# Binding a MobA-like protein with a minibinder

The target is the MobA-like NTP transferase domain-containing protein of *Rouxiella badensis*.

Target sequence: MTKPGVVLLAAGKSQRFRAATGRHKLLETLKNSSLTVFEQSLENIQRSELDIQVVLRPEDVMLQDFCQRAAVPYLCLESEGMGDSIAAGVRARTDWSGWIIALADMPFIKPEIFVAVAQSVQQGQCARPVYRGQVGHPVGFPLTMRHPLEALCGDEGARGLLKAHPPWLIETQHTGCLWDIDVPQI

Starting binder: VDYALEEAEELREEGYSYERIEVNGQEYVLASDDDGNAVLVYIRNDRLWIINAPFDDEFLAYIRQ

A model of the two together, with the target as the first chain:
Amino acid sequence: MTKPGVVLLAAGKSQRFRAATGRHKLLETLKNSSLTVFEQSLENIQRSELDIQVVLRPEDVMLQDFCQRAAVPYLCLESEGMGDSIAAGVRARTDWSGWIIALADMPFIKPEIFVAVAQSVQQGQCARPVYRGQVGHPVGFPLTMRHPLEALCGDEGARGLLKAHPPWLIETQHTGCLWDIDVPQI
Amino acid sequence: VDYALEEAEELREEGYSYERIEVNGQEYVLASDDDGNAVLVYIRNDRLWIINAPFDDEFLAYIRQ
């Protein structure tokens, strides 16, 4: 029994298209930064000092290369939906005492948000941040939720579990937990 | 530019009001609603960027970078 860890989800279906035309959105460089969207998301989690497990698609060789250079564990999955990706990440890290589910396209979540969620998860709570009544990411699950998490499939991710097991809401003044970035194909 | 204008029209149809602004040589479409939500749309490196965020000081600071 150790500490909670972060499952970083980066295996979304929109990534299937990149072989034909364009750069993966997670590989686009952020404004006024040398980091890609993926690298910034990963760095914020690394600064929290929590363990990380990344979930990638097998065709995303550049994202795999980033994980190798950063010495971050990853697995590859031809994911059919967010639930499948979560389940795979949880199955890969049954050594953890809880799982914090993070999305790679949300690069502005401050490290202290991950720490706060981990602390609540360690106390046996499902947890997520809230800013002025708006719930955000990441979402943490305690050890008691292992089997329900492993059983997830489909596109809704953990929505049903959170409805059945309402999370503890962690007030924050940092809005990065609500920012999402989209870079569609032109 | 044309892609950003198409996105702005979709936002207007969803009830957002929008304006075009320029900061540090970068043009943006900034949309907001009455509930404190913002959408920032711009072209950078030949890609369309769409950012959804709360309309607050952190959001404004991001634009000003």
């Amino acid at each position: 029994m150790t500490k909670p860890g972060v499952v970083l989800l980066a295996a979304g279906k929109s990534q299937r298209f990149r072989a034909a035309t364009g750069r993966h959105k997670l590989l686009e460089t952020l404004k006024n930064s040398s980091l890609t969207v993926f690298e910034q998301s990963l760095e914020n989690i690394q600064r929290s000092e929590l363990d990380i497990q990344v979930v990638l698609r097998p065709e995303d060789v550049m994202l795999q290369d980033f994980c190798q250079r950063a010495a971050v564990p990853y697995l590859c999955l031809e994911s059919e939906g967010m639930g499948d990706s979560i389940a795979a990440g949880v199955r890969a890290r049954t050594d953890w005492s809880g799982w914090i589910i993070a999305l790679a396209d949300m690069p502005f979540i401050k490290p202290e948000i991950f720490v706060a969620v981990a602390q609540s998860v360690q106390q046996g709570q499902c947890a997520r941040p809230v800013y002025r009544g708006q719930v955000g990411h990441p979402v943490g699950f305690p050890l008691t939720m292992r089997h329900p998490l492993e059983a997830l499939c489909g596109d809704e991710g953990a929505r049903g579990l959170l409805k059945a097991h309402p999370p503890w809401l962690i007030e924050t003044q940092h809005t990065g937990c609500l920012w999402d970035i989209d870079v569609p194909q032109i | 530019v044309d892609y950003a204008l198409e996105e702005a029209e979709e936002l207007r149809e969803e009830g957002y009001s929008y304006e075009r602004i320029e900061v540090n040589g970068q043009e943006y479409v900034l949309a907001s609603d009455d509930d404190g939500n913002a959408v920032l749309v711009y072209i950078r490196n030949d890609r369309l960027w769409i950012i959804n965020a709360p309309f607050d000081d952190e959001f404004l600071a991001y634009i000003r970078q």

None of these binders has been made or assayed; all structures and outcomes are computed.

## Strand 4, helix 2 and their neighbours

Q: Does the binder bind better with R47L? In the starting design, our first template, Arg47 on strand 4 forms a salt bridge with target Glu28 and hydrogen-bonds to the target backbone at Arg23 and Val183.

A: No, predicted binding is about the same, and the template changes only when a step improves on it. Leucine rests against all three target residues, which may offset the lost polar bonds.

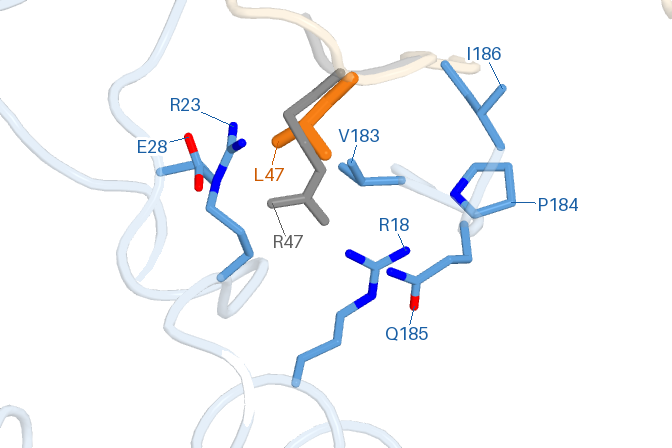
R47L, with the old side chain gray, the new one orange, and target residues including Arg23, Glu28 and Val183 blue. Here and below, any dashes link polar atoms that lie close in one sampled model; the text counts only contacts that most of the models share.

Q: Is F59W worse at binding than the template? The binder's Phe59, on helix 2, lies against target Trp179.

A: Yes, it is predicted to be far worse. Tryptophan still touches Trp179, so the contacts do not explain the drop; the larger ring may fit poorly.

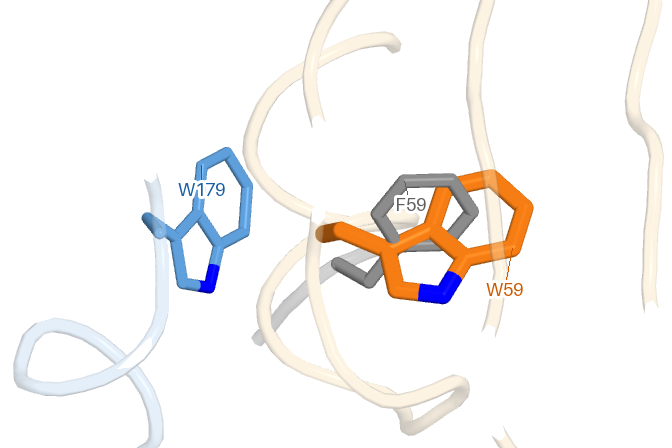
F59W beside target Trp179.

Q: How does R47V/N52K compare with the template in affinity? Besides Arg47, it replaces strand 4's Asn52, which hydrogen-bonds to target Asp180 through both backbone and side chain.

A: It matches the template closely in the prediction. Val47 touches only target Val183, Lys52 keeps just the backbone bond, and binder Asp56 loses its bond to target Tyr131. Backbone pairing may matter more here than either side chain.

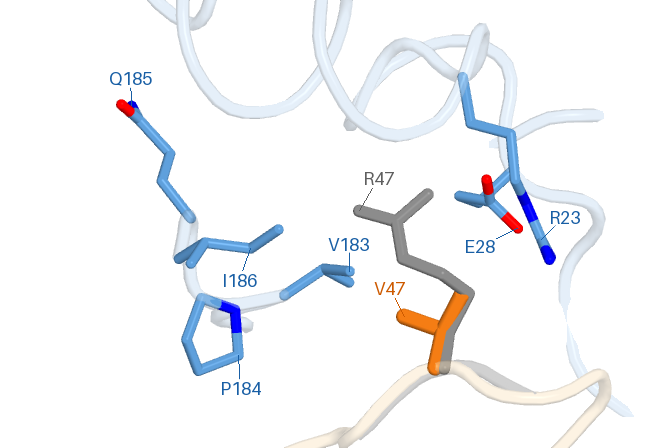
R47V near target Arg23, Glu28 and Val183.

Q: Does Q65N help or harm binding? The binder's terminal Gln65 bonds through its backbone to target Lys31 and Asn32.

A: Neither, really, as modelled. Both bonds persist, presumably because they do not depend on side-chain length.

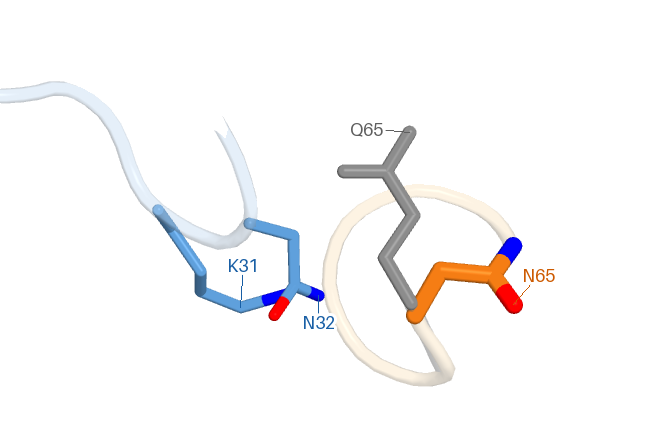
Q65N beside target Lys31 and Asn32.

Q: What does L48V do to the interaction? Leu48, on binder strand 4, sits against target Pro184 and Ile186.

A: Nothing notable; the predicted interaction holds. The shorter valine only grazes them, and binder Tyr3 loses contact with target Ile186, suggesting that this packing contributes little.

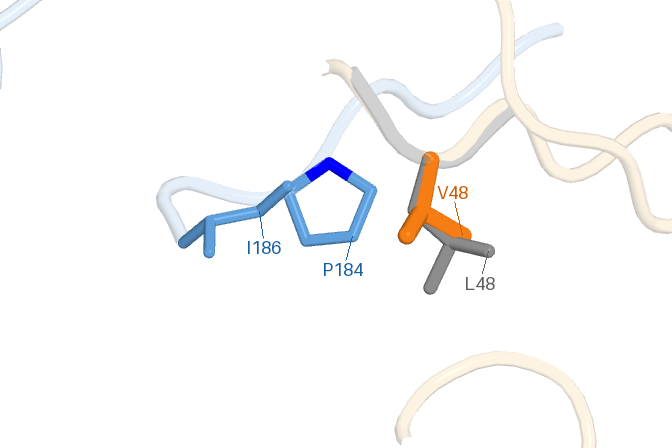
L48V beside target Pro184 and Ile186.

Q: Does R44D/E58D bind better? Binder Arg44, on strand 3, bonds to the backbone of target Thr29 and Leu30, while Glu58, on helix 2, bonds to target Thr175.

A: No, computed binding is about the same. Asp58 preserves the Thr175 bonds. Asp44 hardly reaches the target, but binder Tyr28 and Tyr42 settle against target Lys31, perhaps compensating.

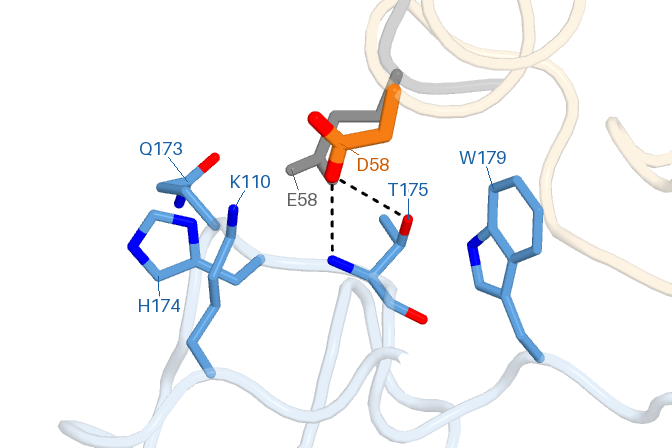
E58D near target His174, Thr175 and Trp179.

Q: Is D56A worse than the template? Asp56, in the binder loop before helix 2, hydrogen-bonds to target Tyr131.

A: Yes, predicted binding is worse. Alanine makes no lasting contact, binder Phe55 now meets target Tyr131 and Arg132, and binder Ile51 loses target Trp179. Since R47V/N52K loses the same Tyr131 bond harmlessly, this wider rearrangement is the likelier cause.

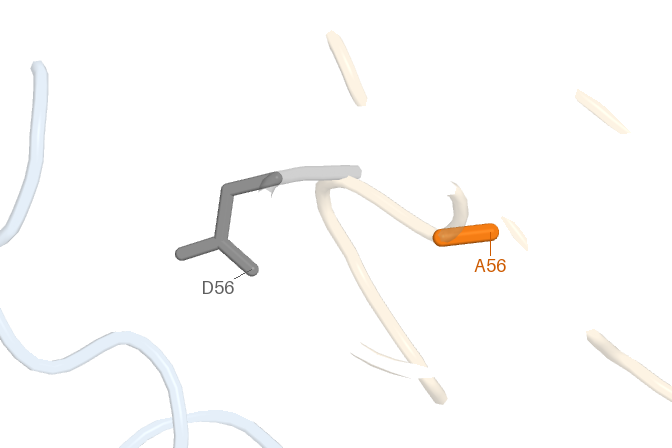
D56A, with the old binder laid onto the new pose and no target residue close enough to draw.

Q: How does L48A/I50L compare in affinity? Both strand 4 residues touch target Pro184, and binder Ile50 also pairs its backbone with target Asp182.

A: Its expected affinity is close to the template's. Leu50 keeps both contacts, while Ala48 gives up target Ile186 and gains a backbone bond to Pro184. Intact strand pairing may explain the tolerance.

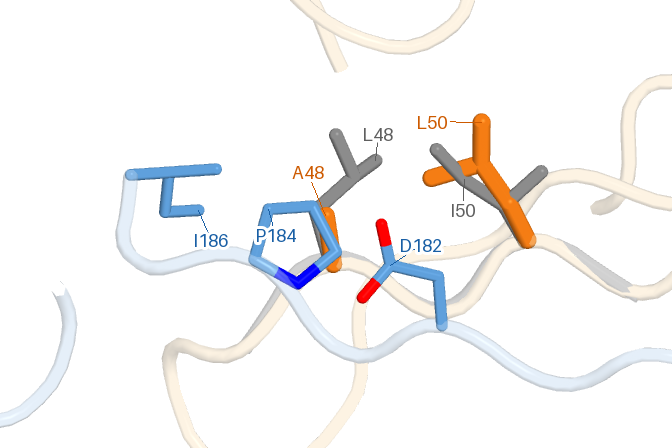
L48A/I50L beside target Asp182, Pro184 and Ile186.

## The sheet facing target Glu28 to Lys31

Q: Does Y42R help or harm? Tyr42, on binder strand 3, only brushes target Lys31.

A: It harms predicted binding greatly. Arg42 bonds to the backbone of target Thr29, while binder Arg44 loses its bonds to that loop. R44D/E58D tolerates that loss, so the cause may instead be the missing ring, or added positive charge near binder Arg44 and target Lys31.

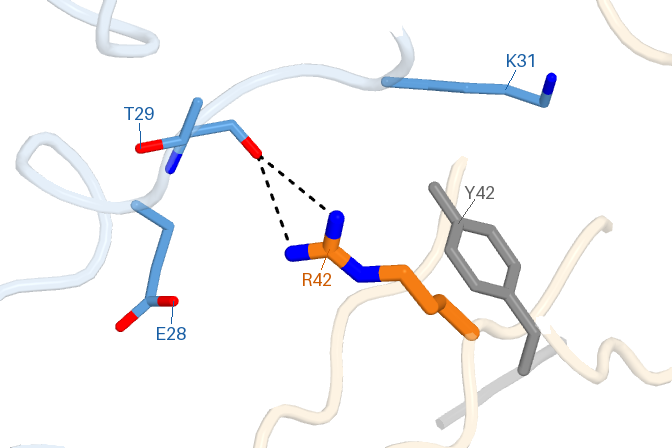
Y42R near target Glu28, Thr29 and Lys31.

Q: What does R44Q/W49F do to the interaction? Binder Arg44 bonds to target Thr29 and Leu30; Trp49, on strand 4, touches both, plus target Glu28, Val37, Ile181 and Val183.

A: It tightens the modelled interaction and becomes the template. Gln44 keeps the Thr29 bond, Phe49 keeps Glu28, Ile181 and Val183, and binder Tyr28 and Ile63 engage target Lys31. Smaller side chains may let that loop settle better, though neither replacement can be credited alone.

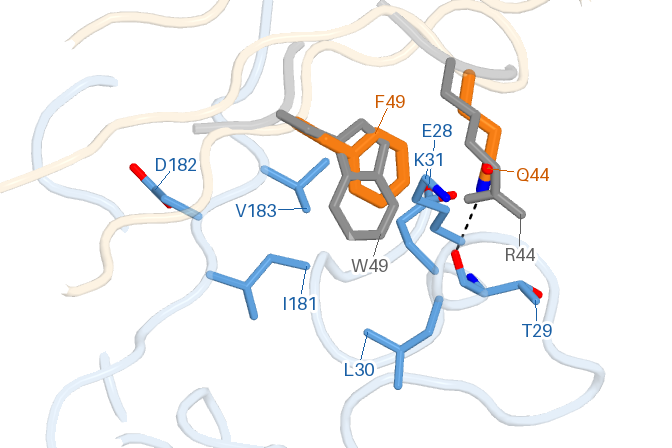
R44Q/W49F among target Glu28 to Lys31 and Ile181 to Val183.

## The helices and nearby strand positions

Q: Does A53Q/E58R bind better? The binder's Ala53, on strand 4, lies against target Trp179, while its Glu58 touches target His174 and bonds to Thr175.

A: No, it is predicted to be far worse. The binder cannot be placed reliably, so its new contacts are unknown. Glutamine may crowd Trp179, or the charge reversal may be unfavourable; this step cannot separate them.

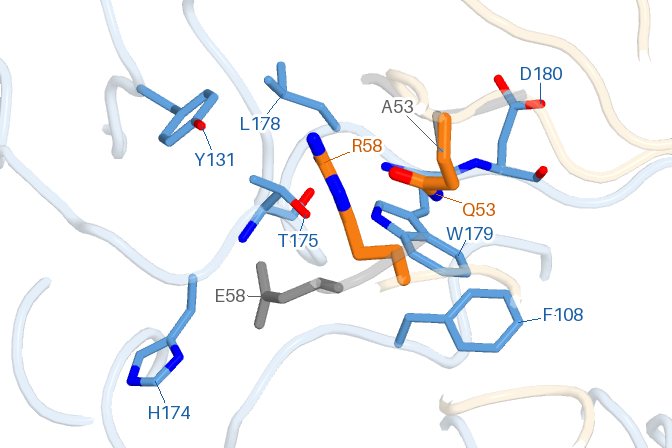
A53Q/E58R laid onto the earlier design's pose, near target His174, Thr175 and Trp179.

Q: Is L5Q worse at binding than the template? Leu5, on binder helix 1, has no stable contact with the target.

A: No, predicted binding is better, and L5Q joins R44Q/W49F in the template. Gln5 makes no stable contact either, and the only new feature is binder Arg47 approaching the like-charged target Arg23. The contacts do not explain the gain.

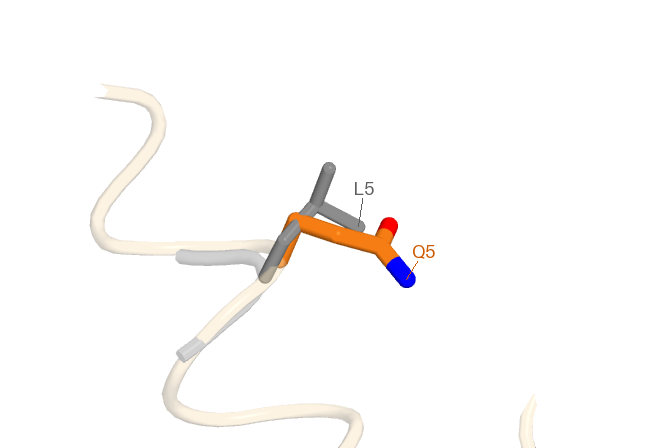
L5Q, with no target residue close enough to draw.

Q: How does N52Y/Y62F compare in affinity? Binder Asn52 bonds to target Asp180, and Tyr62, on helix 2, nestles among target Lys31, Phe108 and Trp179.

A: The computed affinities are comparable. Tyr52 keeps the backbone pairing and leans on Asp180. Phe62 retains all the old contacts, suggesting that the hydroxyl is dispensable.

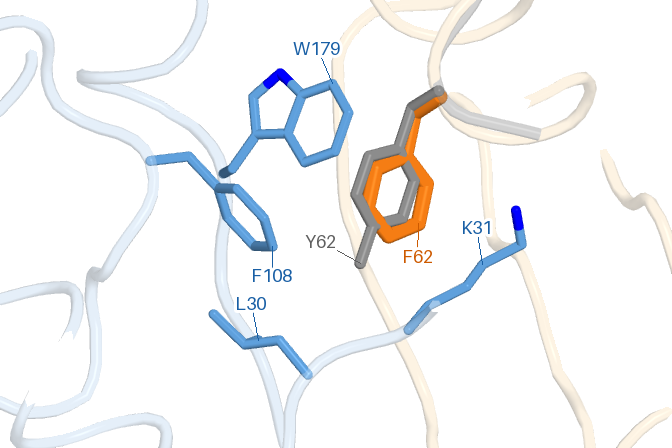
Y62F among target Leu30, Lys31, Phe108 and Trp179.

Q: Does Y3M help or harm? Tyr3, on binder helix 1, touches target Ile186.

A: Neither, according to the prediction. Methionine loses the contact, another sign that Ile186 is peripheral.

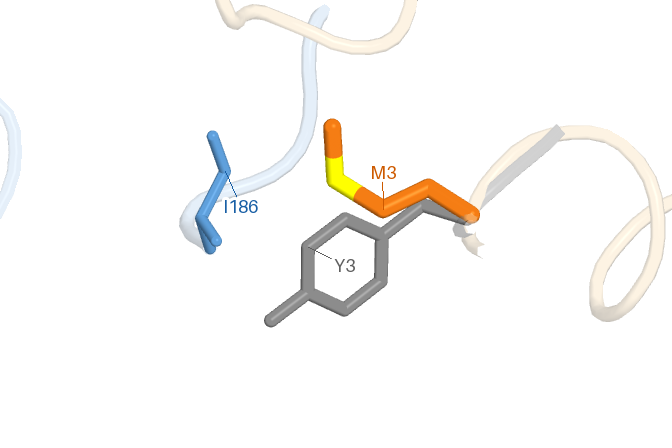
Y3M near target Ile186.

Q: What does E58M do to the interaction? It removes the binder carboxylate that hydrogen-bonds to target Thr175.

A: Nothing notable is predicted. Methionine lies against target His174 and Trp179, so nonpolar contact may substitute for those bonds. A negative charge seems unnecessary here.

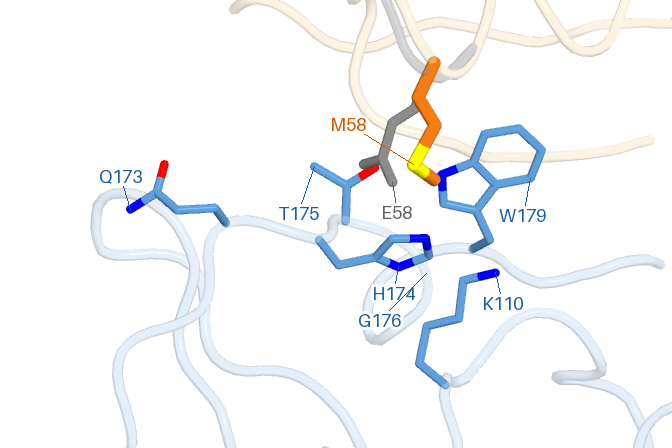
E58M near target His174, Thr175 and Trp179.

Q: Does Y42W/I63F bind better? Binder Tyr42 skims target Lys31, to which Ile63, on helix 2, makes a backbone bond.

A: No, modelled binding is worse. Phe63 keeps that bond, and Trp42 has no lasting target contact. Either larger side chain could disturb the binder's own packing, but the contacts leave the cause open.

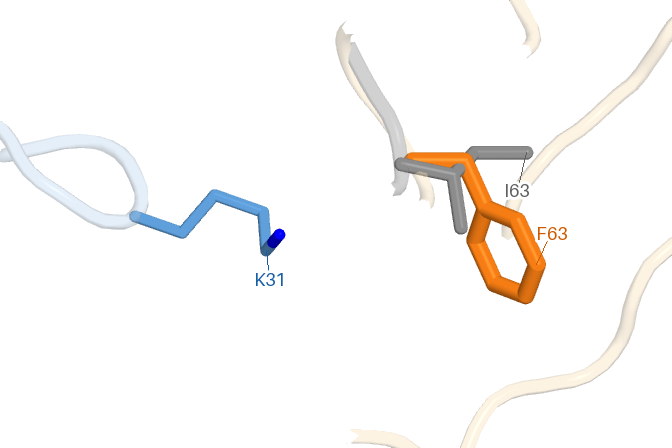
I63F beside target Lys31.

## The whole interface

The best design carries L5Q/R44Q/W49F and is predicted to bind far better than the start, with a confidently modelled interface.

Final binder: VDYAQEEAEELREEGYSYERIEVNGQEYVLASDDDGNAVLVYIQNDRLFIINAPFDDEFLAYIRQ

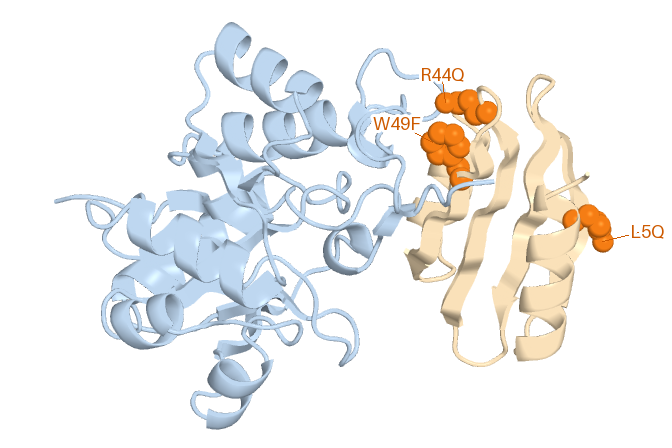
The final complex, with the target pale blue, the binder pale orange and the side chains of L5Q/R44Q/W49F as orange spheres.

The predictions favor a binder strand whose backbone, at positions 50 and 52, pairs with target Asp182 and Asp180. Alongside it, binder Ile51, Ala53, Phe59 and an aromatic ring at 62 cover target Trp179. Facing the target loop from Glu28 to Lys31, they favor Gln44 and Phe49 together, with Tyr42 retained. They also prefer aspartate to alanine at binder position 56 and, for unclear reasons, glutamine to leucine at 5.

Binder positions 3, 47, 48, 50, 52 and 65 tolerate the replacements tried, and 58 accepts aspartate or methionine. The predictions argue against tryptophan at 59, arginine at 42, and the pairs A53Q/E58R and Y42W/I63F.